# Design review: a minibinder against bacterial nicotinamidase

The starting design was a 94-residue helical minibinder that laid its fourth helix across a patch of loops and strands on a bacterial nicotinamidase. All structures and binding outcomes here were computed, and none came from an assay.

Target sequence: MSRALIVVDMQNDFCEGGALAVTGGAEVAARITEHLARGGYSAVAATRDYHIDPGAHFSDNPDYVRSWPRHCEAGTPGASFHPALDVGPITAVFSKGQYSDGYSGFEGHTDAGEKLADWLRERQITDVDVVGIATDHCVRASALDAAAAGFSVRVLLDLTAGVARETVDEALEQLRAAEVDLVGTPRVG

Starting design: MSEIERRIKKGVKRAARYLEKYGDRLKDPEMTAVYEALAELEIVILTETELKFLAEEMKRKGLMSKDFSLQRVELYWEQYQGNDGEKILEKARR

Modelled complex:
């Protein structure tokens, strides 16, 4: 059995002090680091929002559903991984949202153009654990796409942080319906 | 050769010396070597060419594993310069 960890969008702008802060983000980064120190993964990948010109995704008057304030802009500290996350175990980074919304890590690519699903299959990964930010958004989207791509998916909810109770509850329903295994309890704003 | 490239060479040389002395005790010697080299630089935004130069210097000094790549150097640099680099280096040395 070959299991990978996908660390979703553990970036400064999604943590306390950032442009789109999710309560609990810094603590989740630290707990992911502790989790990685225990080992057991064949591969560790990270996804990140890396916006260059994402169009209407950015807005000066955002609705916080389809449009957002500027965040995770390419080359800025906001796009950097949070310092509590130990990036040493990460062997590939899949950047998304350069010219689009970019919610799912499966939309992302490495600098060489590798897509996440292909990268995992090349390493003979069958099982995927998903952690990061946010439970109800990019984590949900990435986990659903992983399931649709044929992986056995587990979300380690203790290692996620969610934006709002209502959207977290909806996300958990969707994930269960997709037969994603849910472990633990998410932090919710 | 630019002043930034000269500083990169100096930093990589110091990183190599640090790893000779302490490398067997480090959790992640490659990551620590990148942070050691970066500590020689002032807070400076590095271009892709300069990051490539850093990666190539580390390779030349034998600080590279077979999984070492420009993307990994960029990952470490972005975390270092986007946050408190001194604290990141301090943690890496432990």
């Amino acid at each position: 059995m070959s299991r990978a960890l996908i660390v979703v969008d553990m970036q400064n702008d999604f943590c306390e002090g950032g442009a789109l802060a999710v309560t609990g983000g810094a603590e989740v980064a630290a707990r992911i680091t502790e989790h990685l120190a225990r080992g057991g993964y064949s591969a560790v990948a990270a996804t990140r929002d890396y916006h260059i010109d994402p169009g209407a995704h950015f807005s000066d008057n955002p609705d916080y559903v389809r449009s957002w304030p500027r965040h995770c802009e390419a080359g800025t500290p906001g796009a950097s991984f949070h310092p509590a996350l130990d990036v040493g175990p990460i062997t590939a980074v899949f950047s998304k949202g350069q010219y689009s919304d970019g919610y799912s890590g499966f939309e992302g690519h490495t600098d060489a153009g590798e897509k996440l699903a292909d990268w995992l299959r090349e390493r003979q990964i069958t099982d995927v654990d998903v952690v990061g930010i946010a439970t109800d958004h990019c984590v949900r989207a990435s986990a659903l796409d992983a399931a649709a791509a044929g992986f056995s998916v587990r979300v380690l909810l203790d290692l996620t942080a969610g934006v709002a109770r209502e959207t977290v509850d909806e996300a958990l329903e969707q994930l269960r319906a997709a037969e994603v295994d849910l472990v633990g309890t998410p932090r919710v704003g | 050769m630019s002043e930034i490239e000269r500083r990169i060479k100096k930093g990589v040389k110091r990183a190599a010396r640090y790893l000779e002395k302490y490398g067997d005790r480090l959790k992640d010697p490659e990551m620590t070597a990148v942070y050691e080299a970066l500590a020689e630089l002032e807070i400076v935004i590095l271009t892709e060419t300069e990051l490539k130069f850093l990666a190539e210097e580390m390779k030349r000094k034998g600080l590279m594993s077979k999984d070492f790549s420009l993307q990994r150097v960029e990952l470490y640099w972005e975390q270092y310069q986007g946050n408190d680099g001194e604290k990141i280096l301090e943690k890496a040395r432990r």

Binder L75 sat at the centre, against target F81, V87, I90 and V93. Around it, binder Q71, R72, Q79 and N83 hydrogen-bonded to the target's backbone, while binder E78 and K27 formed salt bridges with target R48 and D86, respectively.

## 1. Q71→I

Binder Q71, on helix 4, hydrogen-bonded to the backbone of target V93. Applied to this binder, Q71→I was predicted to be detrimental to binding. The candidate could not be placed reliably, possibly because isoleucine's side chain cannot make that bond.

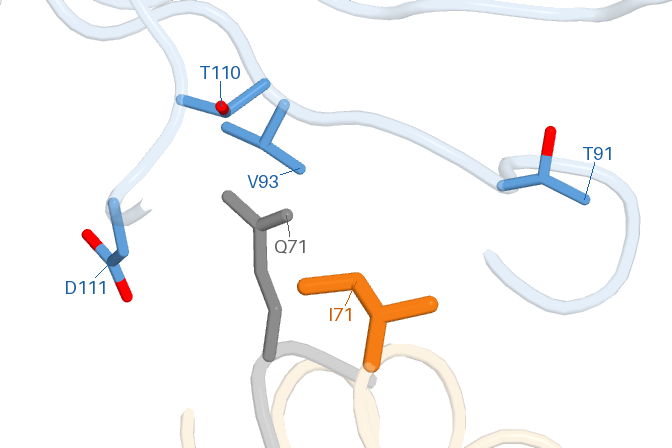
Q71→I, with the old side chain gray, the new one orange, and target T91, V93, T110 and D111 blue. These views use one predicted model apiece and draw its polar contacts as dashes; only those that persist from model to model count as bonds in the text.

## 2. N83→W

Binder loop residue N83 hydrogen-bonded to target N12 and the F81 backbone, and rested on target P83. Judged against the working design, N83→W conferred diminished predicted binding. No dependable pose emerged, and a bulky indole probably could not replace the small amide's bonds.

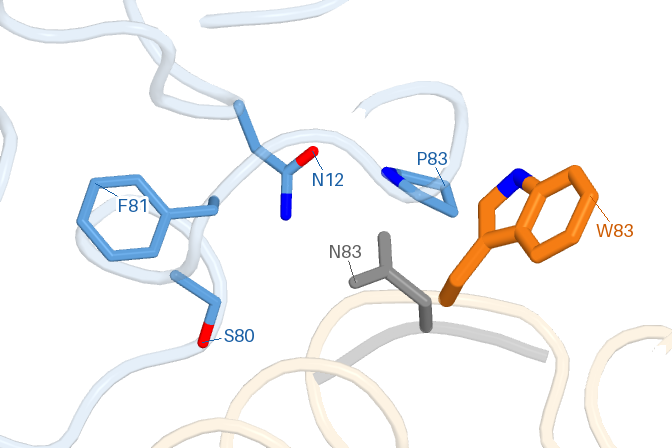
N83→W beside target N12, S80, F81 and P83.

## 3. Y76→I

Here Y76→I was examined, replacing a helix 4 ring that lay against target V87. Modelled binding was diminished by it. The binder's placement became uncertain; the shorter, branched side chain may have covered this loop less well.

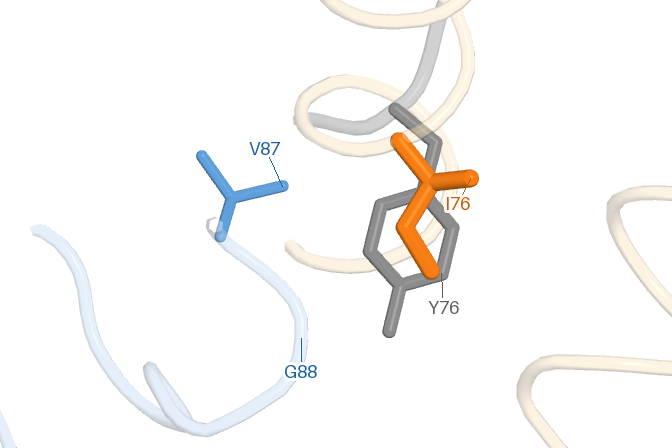
Y76→I beside target V87 and G88.

## 4. N83→L

N83→L replaced the binder amide that met target N12, F81 and P83. It was predicted to be detrimental to binding, and no trustworthy pose resulted. Leucine is close to asparagine in size, so lost hydrogen bonding seemed a better explanation than bulk for both substitutions here.

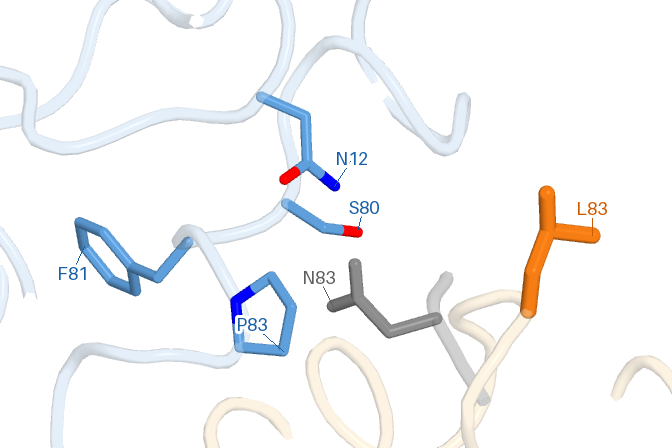
N83→L laid onto the earlier design's pose, with target N12, S80, F81 and P83.

## 5. M31→V

Binder M31, on helix 2, only grazed target D86, V87 and G88. Against the working design, M31→V conferred weaker computed binding. The complex was not modelled with confidence, and such light contacts did not explain the loss.

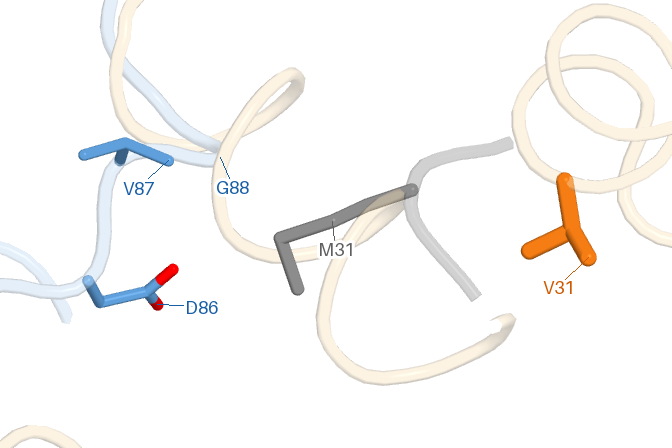
M31→V laid onto the earlier design's pose, with target D86, V87 and G88.

## 6. E74→K

Here E74→K was examined, at a helix 4 glutamate near the similarly charged target D111. Predicted binding was greatly enhanced, and this became the working design. K74 formed a salt bridge with target D111. Turning repulsion into attraction apparently outweighed the hydrogen bonds lost from binder Q71 to target V93 and from binder E78 to target Y50.

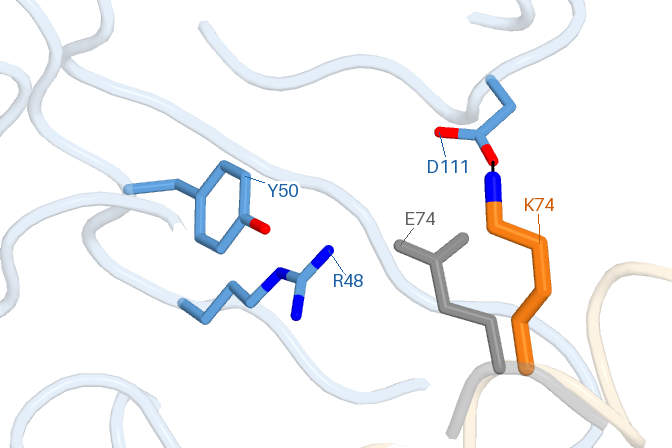
E74→K beside target R48, Y50 and D111.

## 7. Q71→I

Binder Q71 now only brushed target V93 and D111. Applied to this binder, Q71→I was predicted to be highly detrimental to binding. Isoleucine settled against target T91, while binder K91 lost a hydrogen bond to the backbone of target P83. That distant loss suggested a shift in how the binder sat.

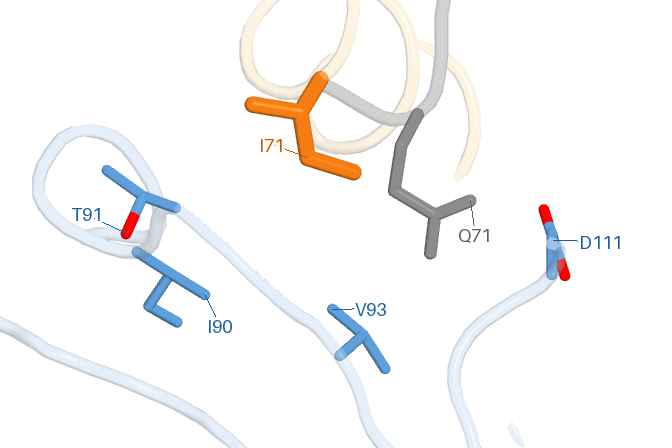
Q71→I beside target I90, T91, V93 and D111.

## 8. K74→L

Binder K74 held the salt bridge to target D111. Judged against the working design, K74→L conferred diminished predicted binding. Leucine scarcely reached that aspartate. Binder Q71 regained its bond to target V93, and binder Q79 traded a bond to target L85 for contacts with target F81, but these apparently did not make up for the charge pair.

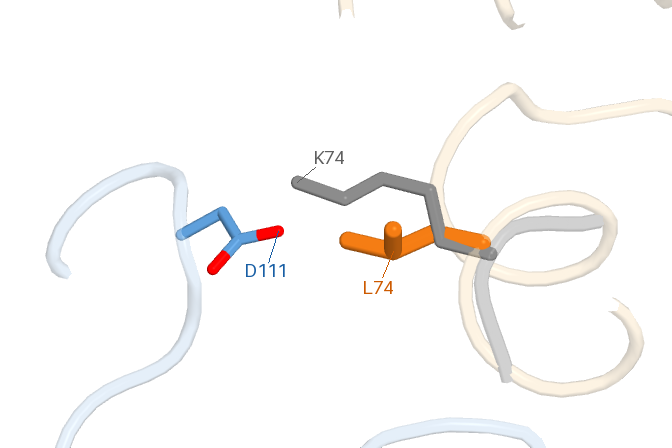
K74→L beside target D111.

## 9. R72→P

Here R72→P was examined, removing a binder arginine that hydrogen-bonded to the backbone of target G88. Computed binding was sharply diminished. No reliable pose was found. Proline lacks a backbone NH and probably distorted helix 4, besides giving up the bond.

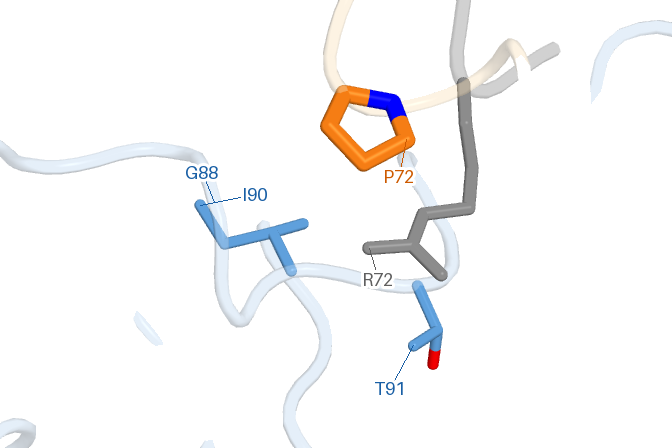
R72→P beside target G88, I90 and T91.

## 10. Q71→L

Q71→L replaced the binder glutamine lying lightly against target V93 and D111. It was predicted to be highly detrimental to binding. Leucine met target T91, but binder N83 and K91 lost their bonds to the backbone of target F81 and P83, and binder D28 approached the like-charged target D86. As with isoleucine, a nonpolar side chain here seemed to unsettle contacts elsewhere.

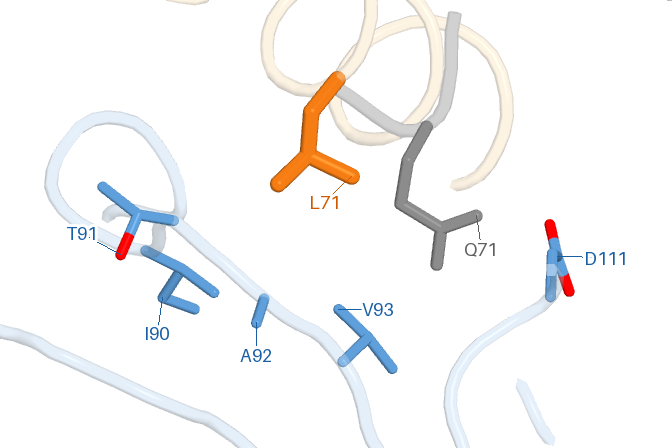
Q71→L beside target I90, T91, A92, V93 and D111.

## 11. E78→M

Binder E78, on helix 4, paired with target R48 and bonded through its backbone to target S80. Against the working design, E78→M conferred much weaker modelled binding. Methionine kept the backbone bond and lay against target R48, F81 and V93. Binder Q79 gained contact with target F81, while binder L75 lost target V93. The added packing was probably a poor exchange for the salt bridge.

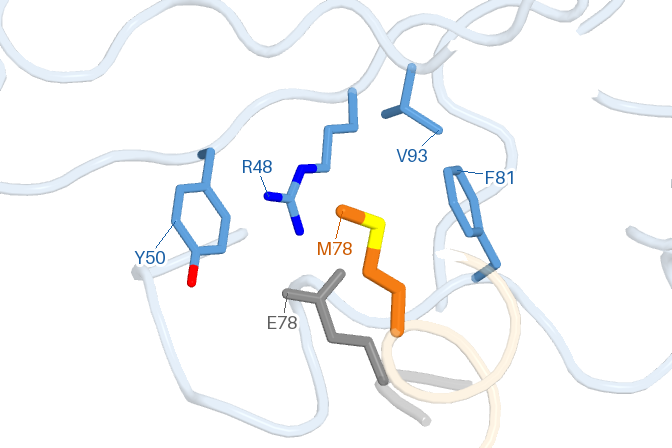
E78→M beside target R48, Y50, F81 and V93.

## 12. Q79→N

Here Q79→N was examined, shortening a helix 4 amide that touched target V87 and bonded to the backbone of target H82 and L85. Predicted binding was enhanced, and the substitution was kept. N79 retained only the V87 contact, while binder Q71 regained its bond to target V93. The helix may have seated better, although the contacts did not clearly explain the gain.

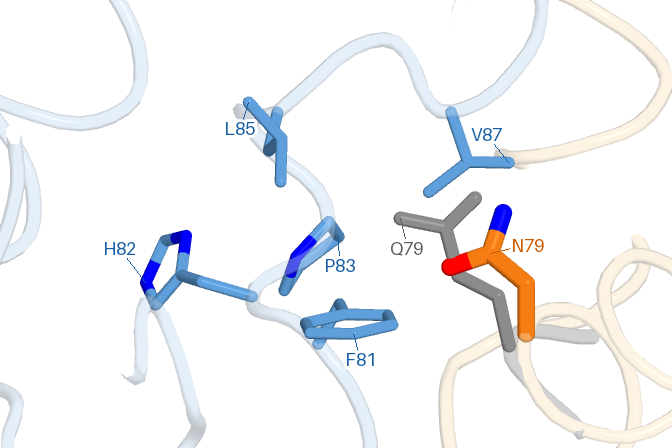
Q79→N beside target F81, H82, P83, L85 and V87.

## 13. T49→E

Binder T49, on helix 3, had no consistent contact with the target. Applied to this binder, T49→E was predicted to be neutral for binding and was not kept. Glutamate found no partner on the target either, which probably explained the indifference.

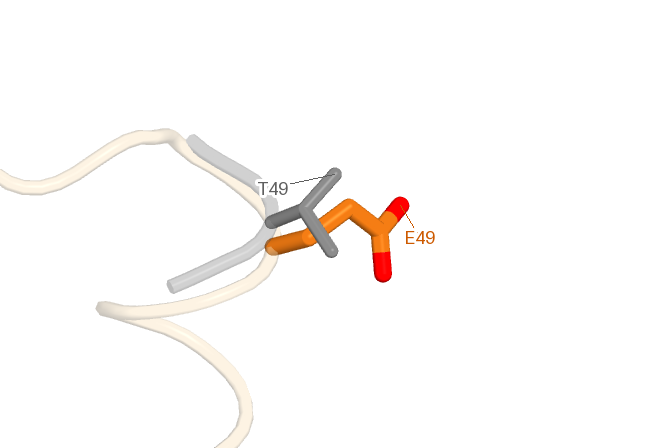
T49→E, with no target residue close enough to draw.

## 14. M64→L

Binder M64 lay in a loop without lasting target contact. Judged against the working design, M64→L conferred improved predicted binding and was carried forward. Leucine also stayed off the target, so the contacts offered no explanation; an effect on the binder's own fold was possible.

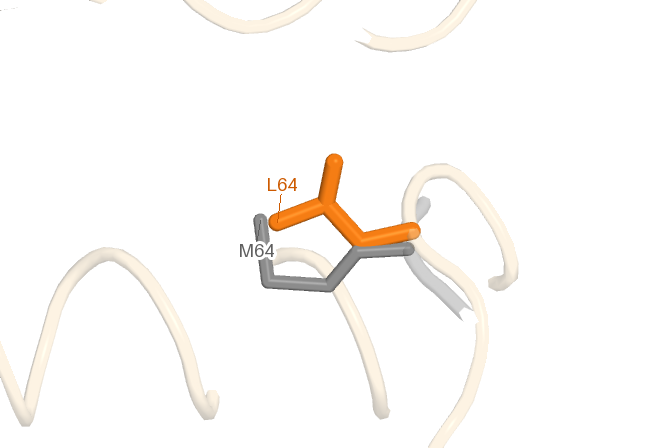
M64→L, with no target residue near enough to show.

## 15. N79→Q

Here the reversion N79→Q was examined, where the binder's asparagine rested on target V87. Computed binding was essentially unaffected, and N79 stayed. Glutamine lay against target F81 and V87 and bonded to the backbone of target F81 and H82, while binder E48 no longer sat near the like-charged target D111. Extra contacts thus brought no evident gain, and asparagine's earlier advantage appeared to depend on context.

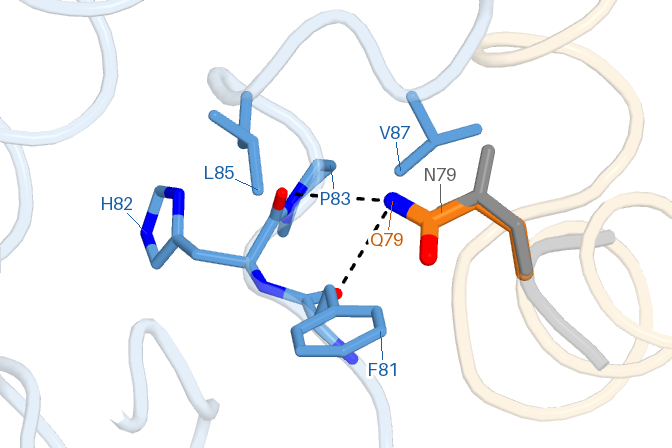
N79→Q beside target F81, H82, P83, L85 and V87.

## 16. W77→Y

Binder W77 made no persistent target contact despite lying on helix 4. W77→Y was predicted to be neutral for binding and was set aside. Binder M31 gained contact with target V87, but tyrosine did not engage the target, suggesting that either ring could serve.

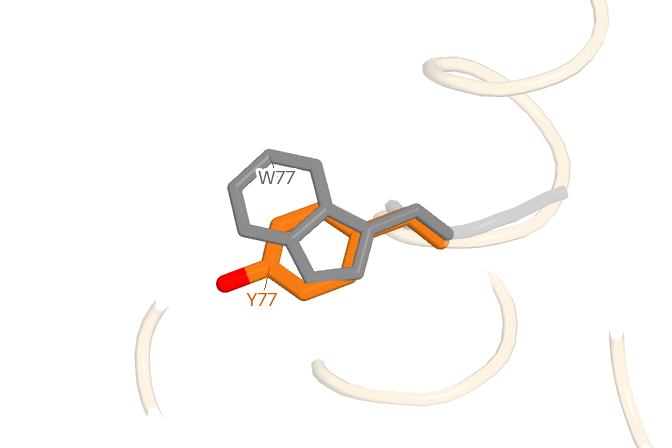
W77→Y, with no target residue within drawing range.

## 17. T49→E

T49→E was tried again with binder L64 in place, T49 still lacking a stable target contact. Against the working design, it conferred no appreciable change in predicted binding and was dropped. Glutamate again seemed too remote from the target to matter.

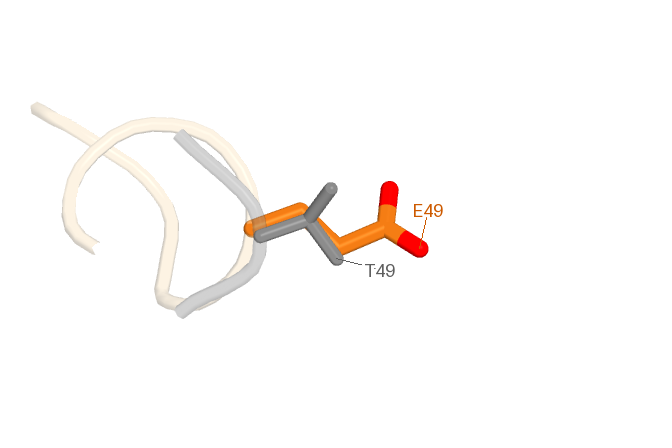
T49→E, with no target residue close enough to appear.

## The best design and what the target favored

Candidate 14, carrying E74→K + Q79→N + M64→L, was the best design, with far better predicted binding than the start and a confidently modelled interface.

Final design: MSEIERRIKKGVKRAARYLEKYGDRLKDPEMTAVYEALAELEIVILTETELKFLAEEMKRKGLLSKDFSLQRVKLYWENYQGNDGEKILEKARR

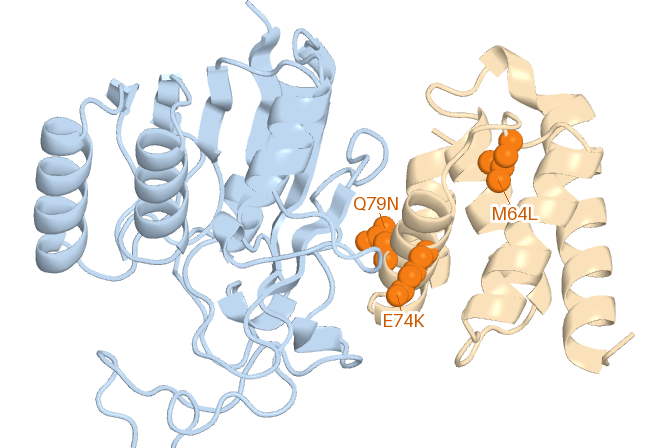
The final complex, with the target pale blue, the binder pale orange and the side chains that differ from the start as orange spheres.

The predictions favored a helix with a nonpolar centre and matched charges alongside. Binder L75, never varied, covered target F81, V87, I90 and V93, with aromatic binder Y76 on target V87 and G88. The clearest charge preferences were positive at binder position 74, facing target D111, and negative at 78, facing target R48.

They also favored polar side chains able to bond to the target's backbone: binder Q71 to target V93, binder R72 to target G88, and binder N83 to target F81, with a further bond to target N12. Either amide served at binder position 79 in the final background. Methionine at 31 and leucine at 64 were preferred for unclear reasons, while 49 and 77 tolerated the substitutions tried.

The predictions weighed against an acid or leucine at binder position 74, proline at 72, isoleucine at 76, and hydrophobic replacements at 71, 78 or 83, even where these added packing.